Nanobody edits against a cytoplasmic protein from Pseudomonadota

The target is a Pseudomonadota cytoplasmic protein, or possibly one domain of it: MSQKFASMDELFEALSHSAFRSKFRLSYADRTYAETRNDELLKKHAKEILHDRIGSANPKNDGKQTPYKGHPIFTAQHATGCCCRGCLYKWHGIDKGRELTEEELNTLSDVILEWIHRDLQKPTPKKRVRKGETLDLFDQD

The starting nanobody, numbered sequentially rather than by an antibody scheme: QLQLVESGGGLVQAGGSMRLSCAASRNIKYLTYGWHRQAPGKQRELVAKIMIGMAGYADSVKGRFTISRDNTKNTVYLQMNSLKVEDTAVYYCAAYDLDTNEGYWGQGTQVTVSS

Predicted structure:
């Protein structure tokens, strides 16, 4: 899509029709992070991640720089089309080849937070734990 | 190369408090830092992790342990309160770089909680 959506609801309706975008869920571990969050702090971090990793006119490794897991913001970026400049163009109508503006960073961070909030309203995913099994820092599933 | 050095372990009575420190040799913004522990006869388990100001905890330590990071000192802390005998373990600082998928371990520090 080449134009911005008129509202948050219109964007999320469009995302729901994408098989790739609609499959993302916060993991059990990620929901623990999100449930202890301060929304103001979470937005600050989302803006920092967006600015640092995809905000320049020509980001390094564009298309491959957003991890799929390890932090709820990264998952939300993939779910909302905020993971690379190509996705920003397609889903949010933001041109490539220029630095993201402060207004764009604010708007995109709000989209990321909205996705997290909507996902938290869904049933908690099944905790993947077997008897004796423990999570490891390096097991970011 | 990233080096992690733990300090602050030792002997403490049940109900007491202890603070572990993990000094990192350099600051890498998009690292996940964590504390693991391994008790005698048990598997190593993740206790707490922190990335970009968001912290997570194992159920067994929620409300008692707090992980924090001081970026100006490149140091990660684990504040352990209301300690139980079950908390006795070797505690390891670890870091994981999400961009390179590289992991780093400290050497461990012993925490012993006596009744």
């Amino acid at each position: 899509m080449s134009q911005k959506f008129a509202s948050m609801d219109e964007l999320f309706e469009a995302l729901s029709h994408s098989a790739f975008r609609s499959k993302f869920r916060l993991s059990y571990a990620d929901r623990t992070y999100a449930e202890t969050r301060n929304d103001e702090l979470l937005k600050k971090h989302a803006k920092e991640i967006l600015h640092d990793r995809i905000g320049s006119a020509n980001p390094k490794n564009d298309g491959k720089q957003t991890p799929y897991k390890g932090h709820p913001i990264f998952t939300a970026q993939h779910a909302t089309g905020c993971c690379c400049r190509g996705c920003l163009y397609k889903w949010h109508g933001i041109d490539k080849g220029r630095e993201l503006t402060e207004e764009e960073l604010n708007t995109l961070s709000d989209v990321i937070l909205e996705w997290i909030h909507r996902d938290l309203q869904k049933p908690t995913p099944k905790k993947r734990v077997r008897k004796g099994e423990t999570l490891d820092l390096f097991d970011q599933d | 190369q990233l080096q992690l050095v733990e300090s602050g372990g030792g002997l403490v009575q049940a109900g007491g408090s202890m603070r572990l420190s993990c000094a990192a040799s350099r600051n890498i913004k998009y690292l996940t830092y964590g504390w693991h522990r391994q008790a005698p006869g048990k598997q190593r388990e993740l206790v707490a992790k922190i990335m970009i100001g968001m912290a997570g905890y194992a159920d067994s330590v929620k409300g008692r342990f707090t992980i924090s990071r001081d970026n100006t000192k490149n140091t990660v802390y684990l504040q352990m309160n209301s300690l139980k005998v079950e908390d006795t373990a070797v505690y390891y600082c670890a870091a994981y770089d999400l961009d390179t998928n590289e992991g780093y371990w400290g050497q461990g520090t012993q925490v012993t909680v006596s009744s």

All structures and outcomes here come from computation, not experiment.

Could p.Ile52Ser, p.Tyr57Ser and p.Ala94Ile give the starting binder a tighter predicted hold?

Prediction: No, a looser hold, so the start remains the incumbent, the best design so far. In CDR2, Ile52 rests against target His45 and Ile49, packing that small, polar serine probably cannot supply. Binder Tyr57 and Ala94 make little or no contact, but the candidate cannot be placed reliably, and no edit is isolated.

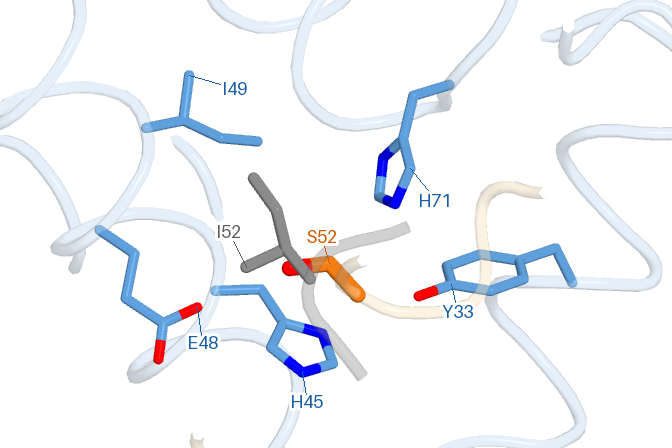
p.Ile52Ser near target His45 and Ile49, with the old side chain gray, the new orange and target residues blue. Throughout, dashed lines are the polar contacts of just the one model drawn; the text goes by what most predictions agree on, which may be fewer bonds.

Is the binder expected to bind better with p.Tyr96Phe?

Prediction: No, about the same, and the incumbent stays. Tyr96 in CDR3 lies against target Leu137 and Phe138. Its hydroxyl may be dispensable, although the phenylalanine's contacts are uncertain.

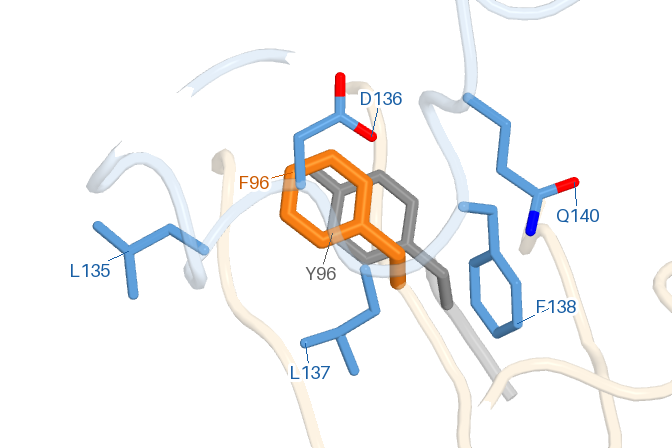
p.Tyr96Phe with target Asp136, Leu137 and Phe138.

In which direction does p.Lys49Leu shift predicted affinity?

Prediction: Downward. Lys49 in CDR2 touches target Tyr33 and Leu137. Leucine may lack the necessary reach or polar tip, but there is no dependable model of this complex to check.

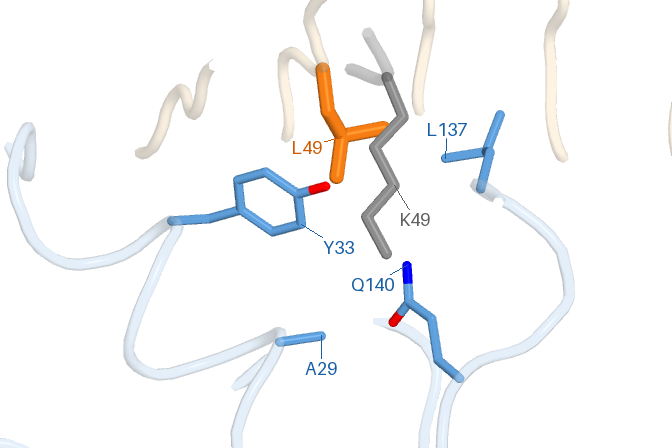
p.Lys49Leu with target Tyr33 and Leu137.

Would a candidate with p.Tyr30Ala, p.Thr32Asp and p.Ile50Leu be expected to bind more tightly or more loosely than the incumbent?

Prediction: More loosely. Tyr30 in CDR1 hydrogen-bonds to target Asp52 and leans on target Arg53, roles alanine is unlikely to fill. Binder Thr32 and Ile50 only graze the target. The new arrangement is unresolved, and any of the edits could contribute.

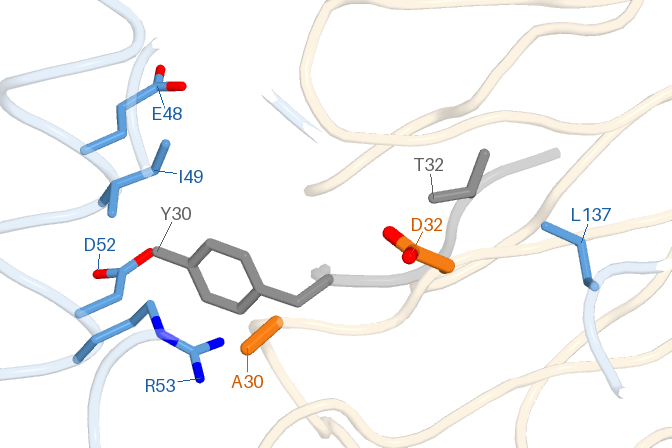
p.Tyr30Ala and p.Thr32Asp with target Asp52, Arg53 and Leu137.

Is the modelled interaction likely to be reinforced by p.Tyr33Thr?

Prediction: Yes, greatly, and this candidate becomes the incumbent. Binder position 33, in CDR1, only brushes target Leu137 before and after, so its own contacts do not explain the gain. Elsewhere, binder Tyr30 adds a hydrogen bond to the target's Glu48 backbone and packing with its Ile49, while binder Ile52 switches its backbone hydrogen bond from target His45 to His71. The smaller residue may let the loops settle differently, at the cost of some packing by binder Met51 and Leu98.

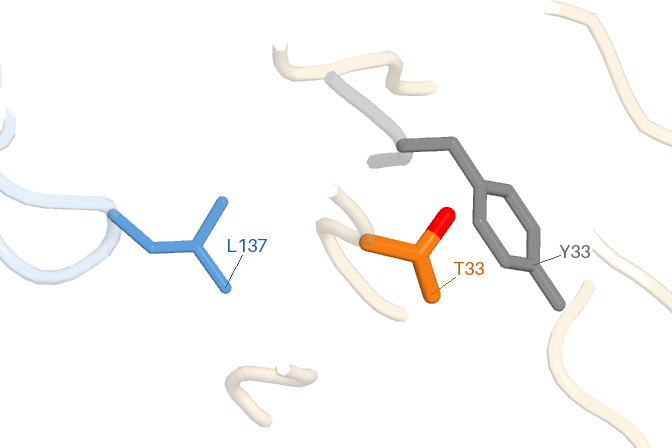
p.Tyr33Thr with target Leu137.

Could p.Gly56Glu tighten the predicted hold?

Prediction: Yes, a tighter hold, and the edit is carried forward. Gly56 in CDR2 has no stable contact, and glutamate scarcely reaches target Ala29, so the contacts leave the gain unexplained.

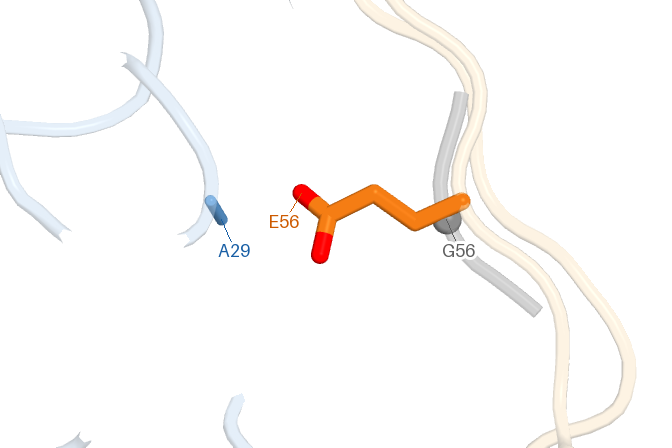
p.Gly56Glu with target Ala29.

Does the modelled binder bind better with p.Lys29His, p.Thr32Met and p.Leu98Met?

Prediction: No, worse. Lys29 in CDR1 forms salt bridges with target Glu48 and Asp52, which the shorter, mostly neutral histidine loses. Binder Met32 keeps target Phe138 and adds Gly70, while binder Met98 keeps target Pro67 and Lys69. The lost charge pairing is a plausible cause, though not tested alone.

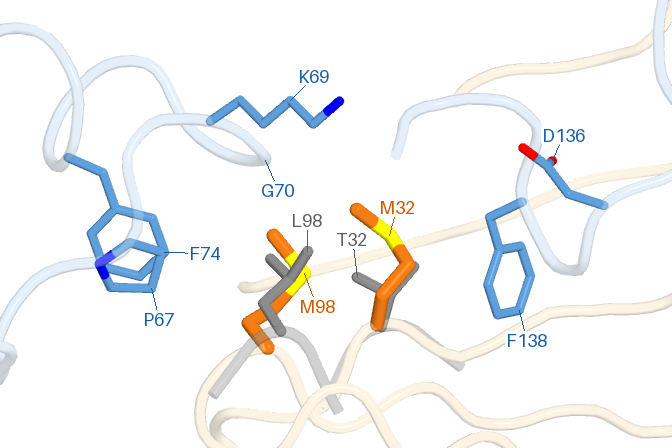
p.Leu98Met and p.Thr32Met with target Pro67, Lys69, Gly70 and Phe138.

Which way do p.Met51Asn, p.Gly53His and p.Met54Tyr move computed affinity?

Prediction: Sharply downward. In CDR2, Met51 contacts target His71 and Phe74, and Met54 nestles among target Ala29, Asp30, Tyr33, His71 and Pro72. A polar amide and two rigid rings may spoil this fit, but no trustworthy placement emerges.

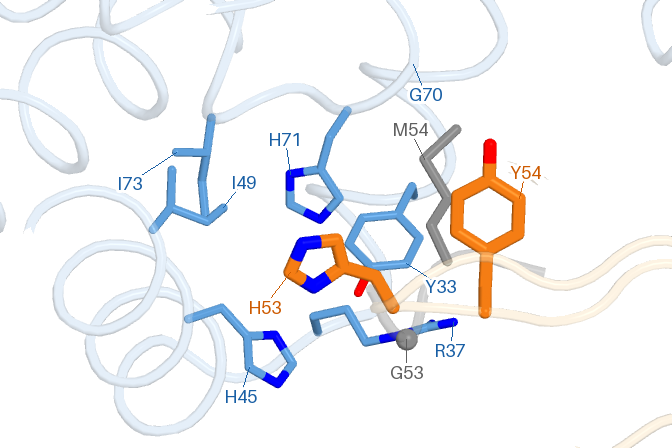
p.Met54Tyr and p.Gly53His with target Tyr33, His45 and His71.

Is the p.Thr32Ile candidate expected to bind more tightly or more loosely?

Prediction: Neither; it binds about as well, and threonine stays. Both side chains meet target Phe138, suggesting that this contact does not need the hydroxyl.

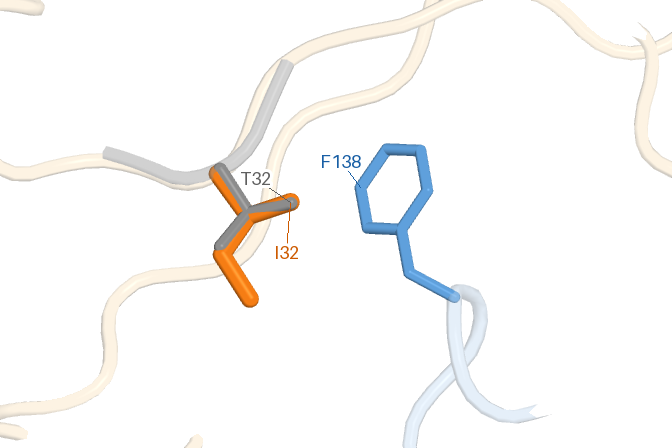
p.Thr32Ile with target Phe138.

Is p.Ala95Val likely to reinforce the computed interaction?

Prediction: No, it likely undermines it severely. Either residue at this CDR3 position only skims target Leu137 and Phe138, yet binder Lys29 loses its salt bridge to target Glu48. The branched side chain may disturb how the binder's loops sit.

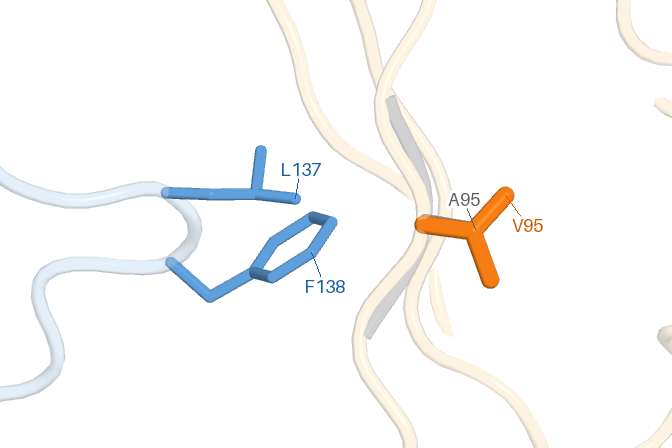
p.Ala95Val with target Leu137 and Phe138.

Could p.Leu98Phe give a tighter modelled hold?

Prediction: No, a looser hold. In CDR3, phenylalanine retains leucine's contacts with target Pro67 and Lys69 and adds Gly70 and Asp136. However, the bridge from binder Lys29 to target Glu48 disappears, so accommodating the ring may cost more than its packing returns.

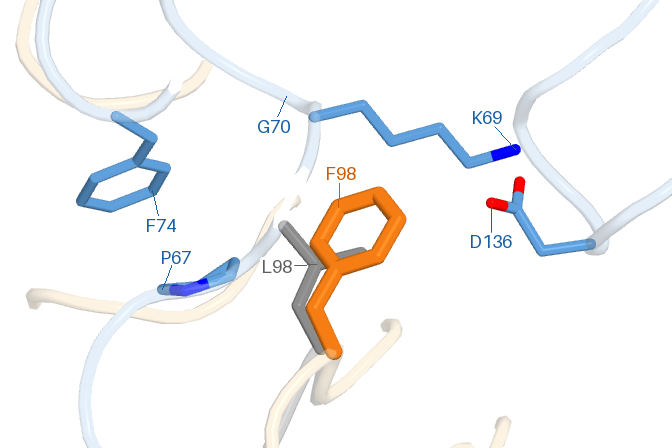
p.Leu98Phe with target Pro67, Lys69, Gly70 and Asp136.

Is predicted binding better with p.Thr32Asn, p.Gly53Ile and p.Met54Gly?

Prediction: No, far worse. Glycine removes the binder side chain that spans target Tyr33, His71 and their neighbours, while isoleucine may crowd CDR2 and asparagine may suit target Phe138 poorly. With the binding geometry uncertain, these remain inferences.

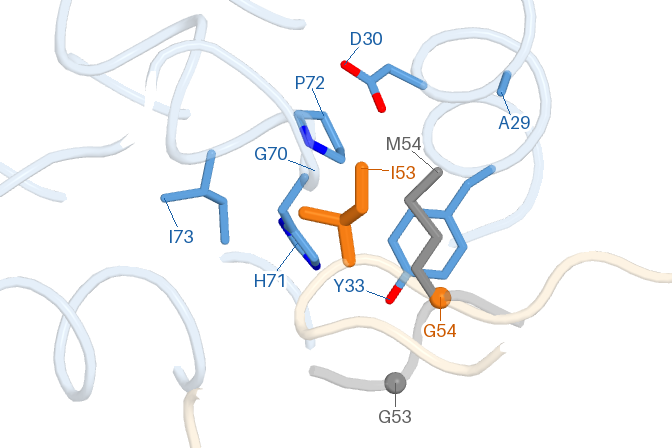
p.Gly53Ile and p.Met54Gly laid onto the earlier design's pose, with target Tyr33, His71 and Pro72.

In which direction do p.Thr32Ile, p.Tyr96Asn and p.Gly103Ile shift expected affinity?

Prediction: Downward. Binder Tyr96 covers target Asp136, Leu137 and Phe138, whereas asparagine reaches only Phe138. Ile103 in CDR3 also meets that ring, while binder positions 32, 46 and 49 trade it for target Leu137, and Lys49 loses its hydrogen bond to the target backbone. Since p.Thr32Ile alone changes little, suspicion falls on the other two edits.

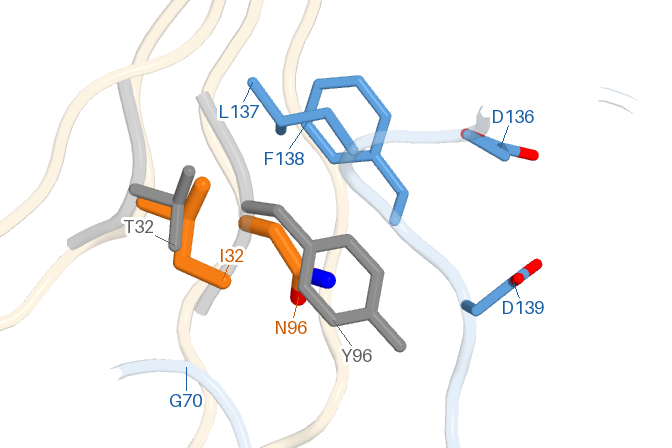
p.Tyr96Asn and p.Thr32Ile with target Asp136, Leu137 and Phe138.

Would p.Tyr96Met make predicted binding tighter or looser?

Prediction: Looser. Methionine keeps target Asp136 and Phe138 but misses Leu137, and contacts shift at binder Met51 and Leu98. Given the earlier tolerance of phenylalanine, position 96 appears to prefer an aromatic ring.

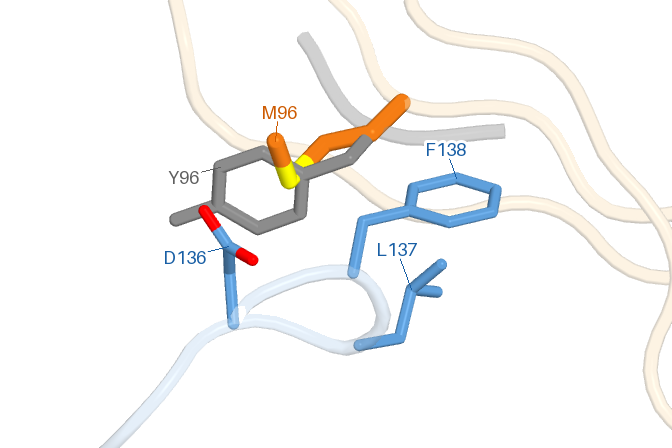
p.Tyr96Met with target Asp136, Leu137 and Phe138.

Are p.Met51Leu, p.Glu56Tyr and p.Asp99Trp likely to reinforce the modelled interaction?

Prediction: Yes, and all three enter the incumbent. In CDR3, Trp99 gives up aspartate's salt bridge with target Arg53 but lies against target Arg53, Pro67 and Phe74 and hydrogen-bonds to the Gln65 backbone. Binder Leu51 keeps target Phe74 and exchanges His71 for Gly70, and binder Tyr56 gains target Gln140. Broader packing may explain the gain, although binder Tyr30 leaves target Ile49 and no edit can take sole credit.

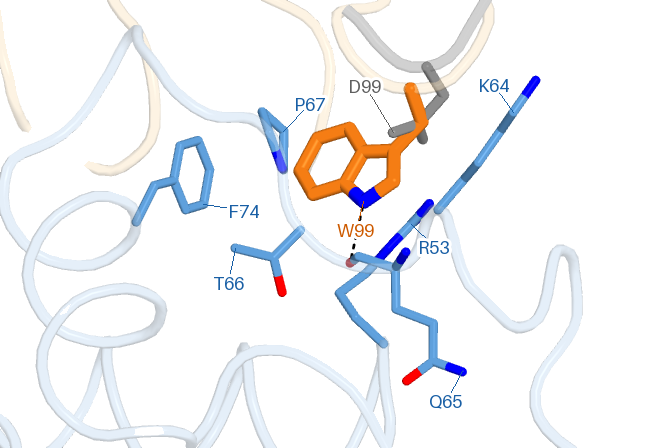
p.Asp99Trp with target Arg53, Gln65, Pro67 and Phe74.

Could p.Gly53Glu, p.Trp99Asp and p.Asn101Asp tighten the computed hold?

Prediction: No, they loosen it. Binder Asp99 regains the salt bridge with target Arg53 but forfeits tryptophan's packing. Binder Glu53 touches target His45 and loses glycine's backbone hydrogen bond to target Tyr33, while CDR3 position 101 has no lasting contact either way. The binder also shifts on the target, making the cause hard to assign.

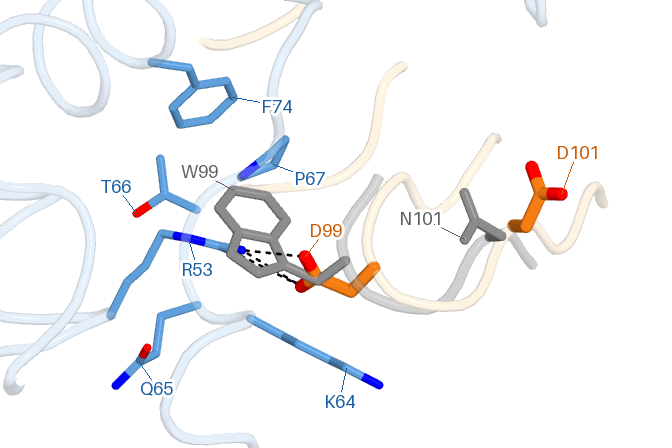
p.Trp99Asp and p.Asn101Asp with target Arg53, Pro67 and Phe74.

Is the binder predicted to bind better with p.Met54Thr?

Prediction: No, worse. Threonine keeps target Tyr33 and Pro72 and hydrogen-bonds to His71, but no longer reaches Ala29 or Asp30. The new bond apparently cannot replace methionine's long, flexible, nonpolar surface.

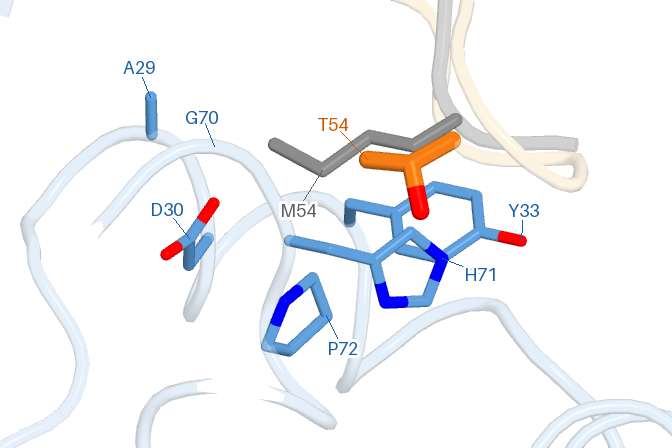
p.Met54Thr with target Ala29, Asp30, Tyr33, His71 and Pro72.

Which way does p.Ile52His move predicted affinity?

Prediction: Steeply downward. Histidine retains target His45, Ile49 and His71 and adds a backbone hydrogen bond to His45, but loses Phe74. Binder Lys29 also parts from target Glu48, and binder Leu51 and Leu98 shed contacts. A flat, polar ring probably fits this partly hydrophobic site less well than isoleucine.

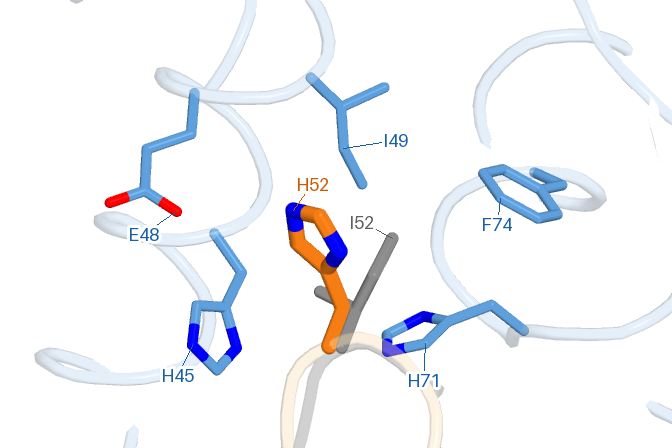
p.Ile52His with target His45, Ile49, His71 and Phe74.

The best design overall, predicted to bind far better than the start, carries p.Tyr33Thr, p.Met51Leu, p.Gly56Tyr and p.Asp99Trp: QLQLVESGGGLVQAGGSMRLSCAASRNIKYLTTGWHRQAPGKQRELVAKILIGMAYYADSVKGRFTISRDNTKNTVYLQMNSLKVEDTAVYYCAAYDLWTNEGYWGQGTQVTVSS

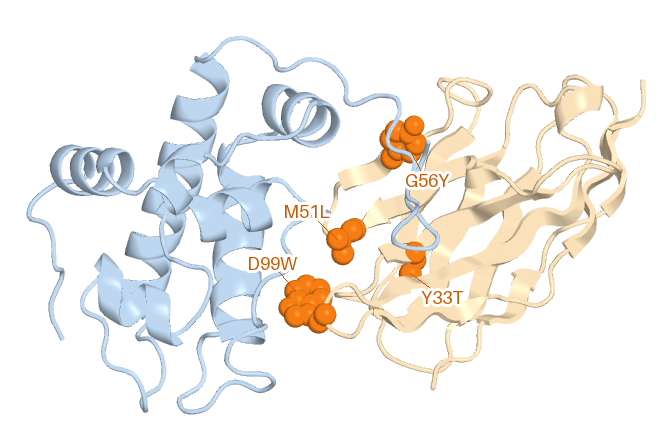
The final complex, with the target pale blue, the binder pale orange and side chains that differ from the start as orange spheres.

The predictions favor a nonpolar centre in CDR2, with branched Ile52 against target Ile49 and Phe74 and long Met54 reaching from target Ala29 to Pro72. In CDR1, they favor positive Lys29 and hydrogen-bonding Tyr30 facing target Glu48 and Asp52. The target loop around Phe138 is best met by an aromatic residue at binder position 96, supported by Lys49 and framework contacts. Threonine in place of tyrosine at binder position 33 gives the clearest single gain, while Leu51, Tyr56 and Trp99 are favored as a set.

The predictions argue against extra bulk at binder positions 95 and 98, polar replacements at 52 and 54, and losing Lys49 or the ring at 96. Binder Gly53 seems safest left alone, though it is only ever changed alongside other residues. An added local contact is a poor guide when the salt bridge from binder Lys29 to target Glu48 is lost with it.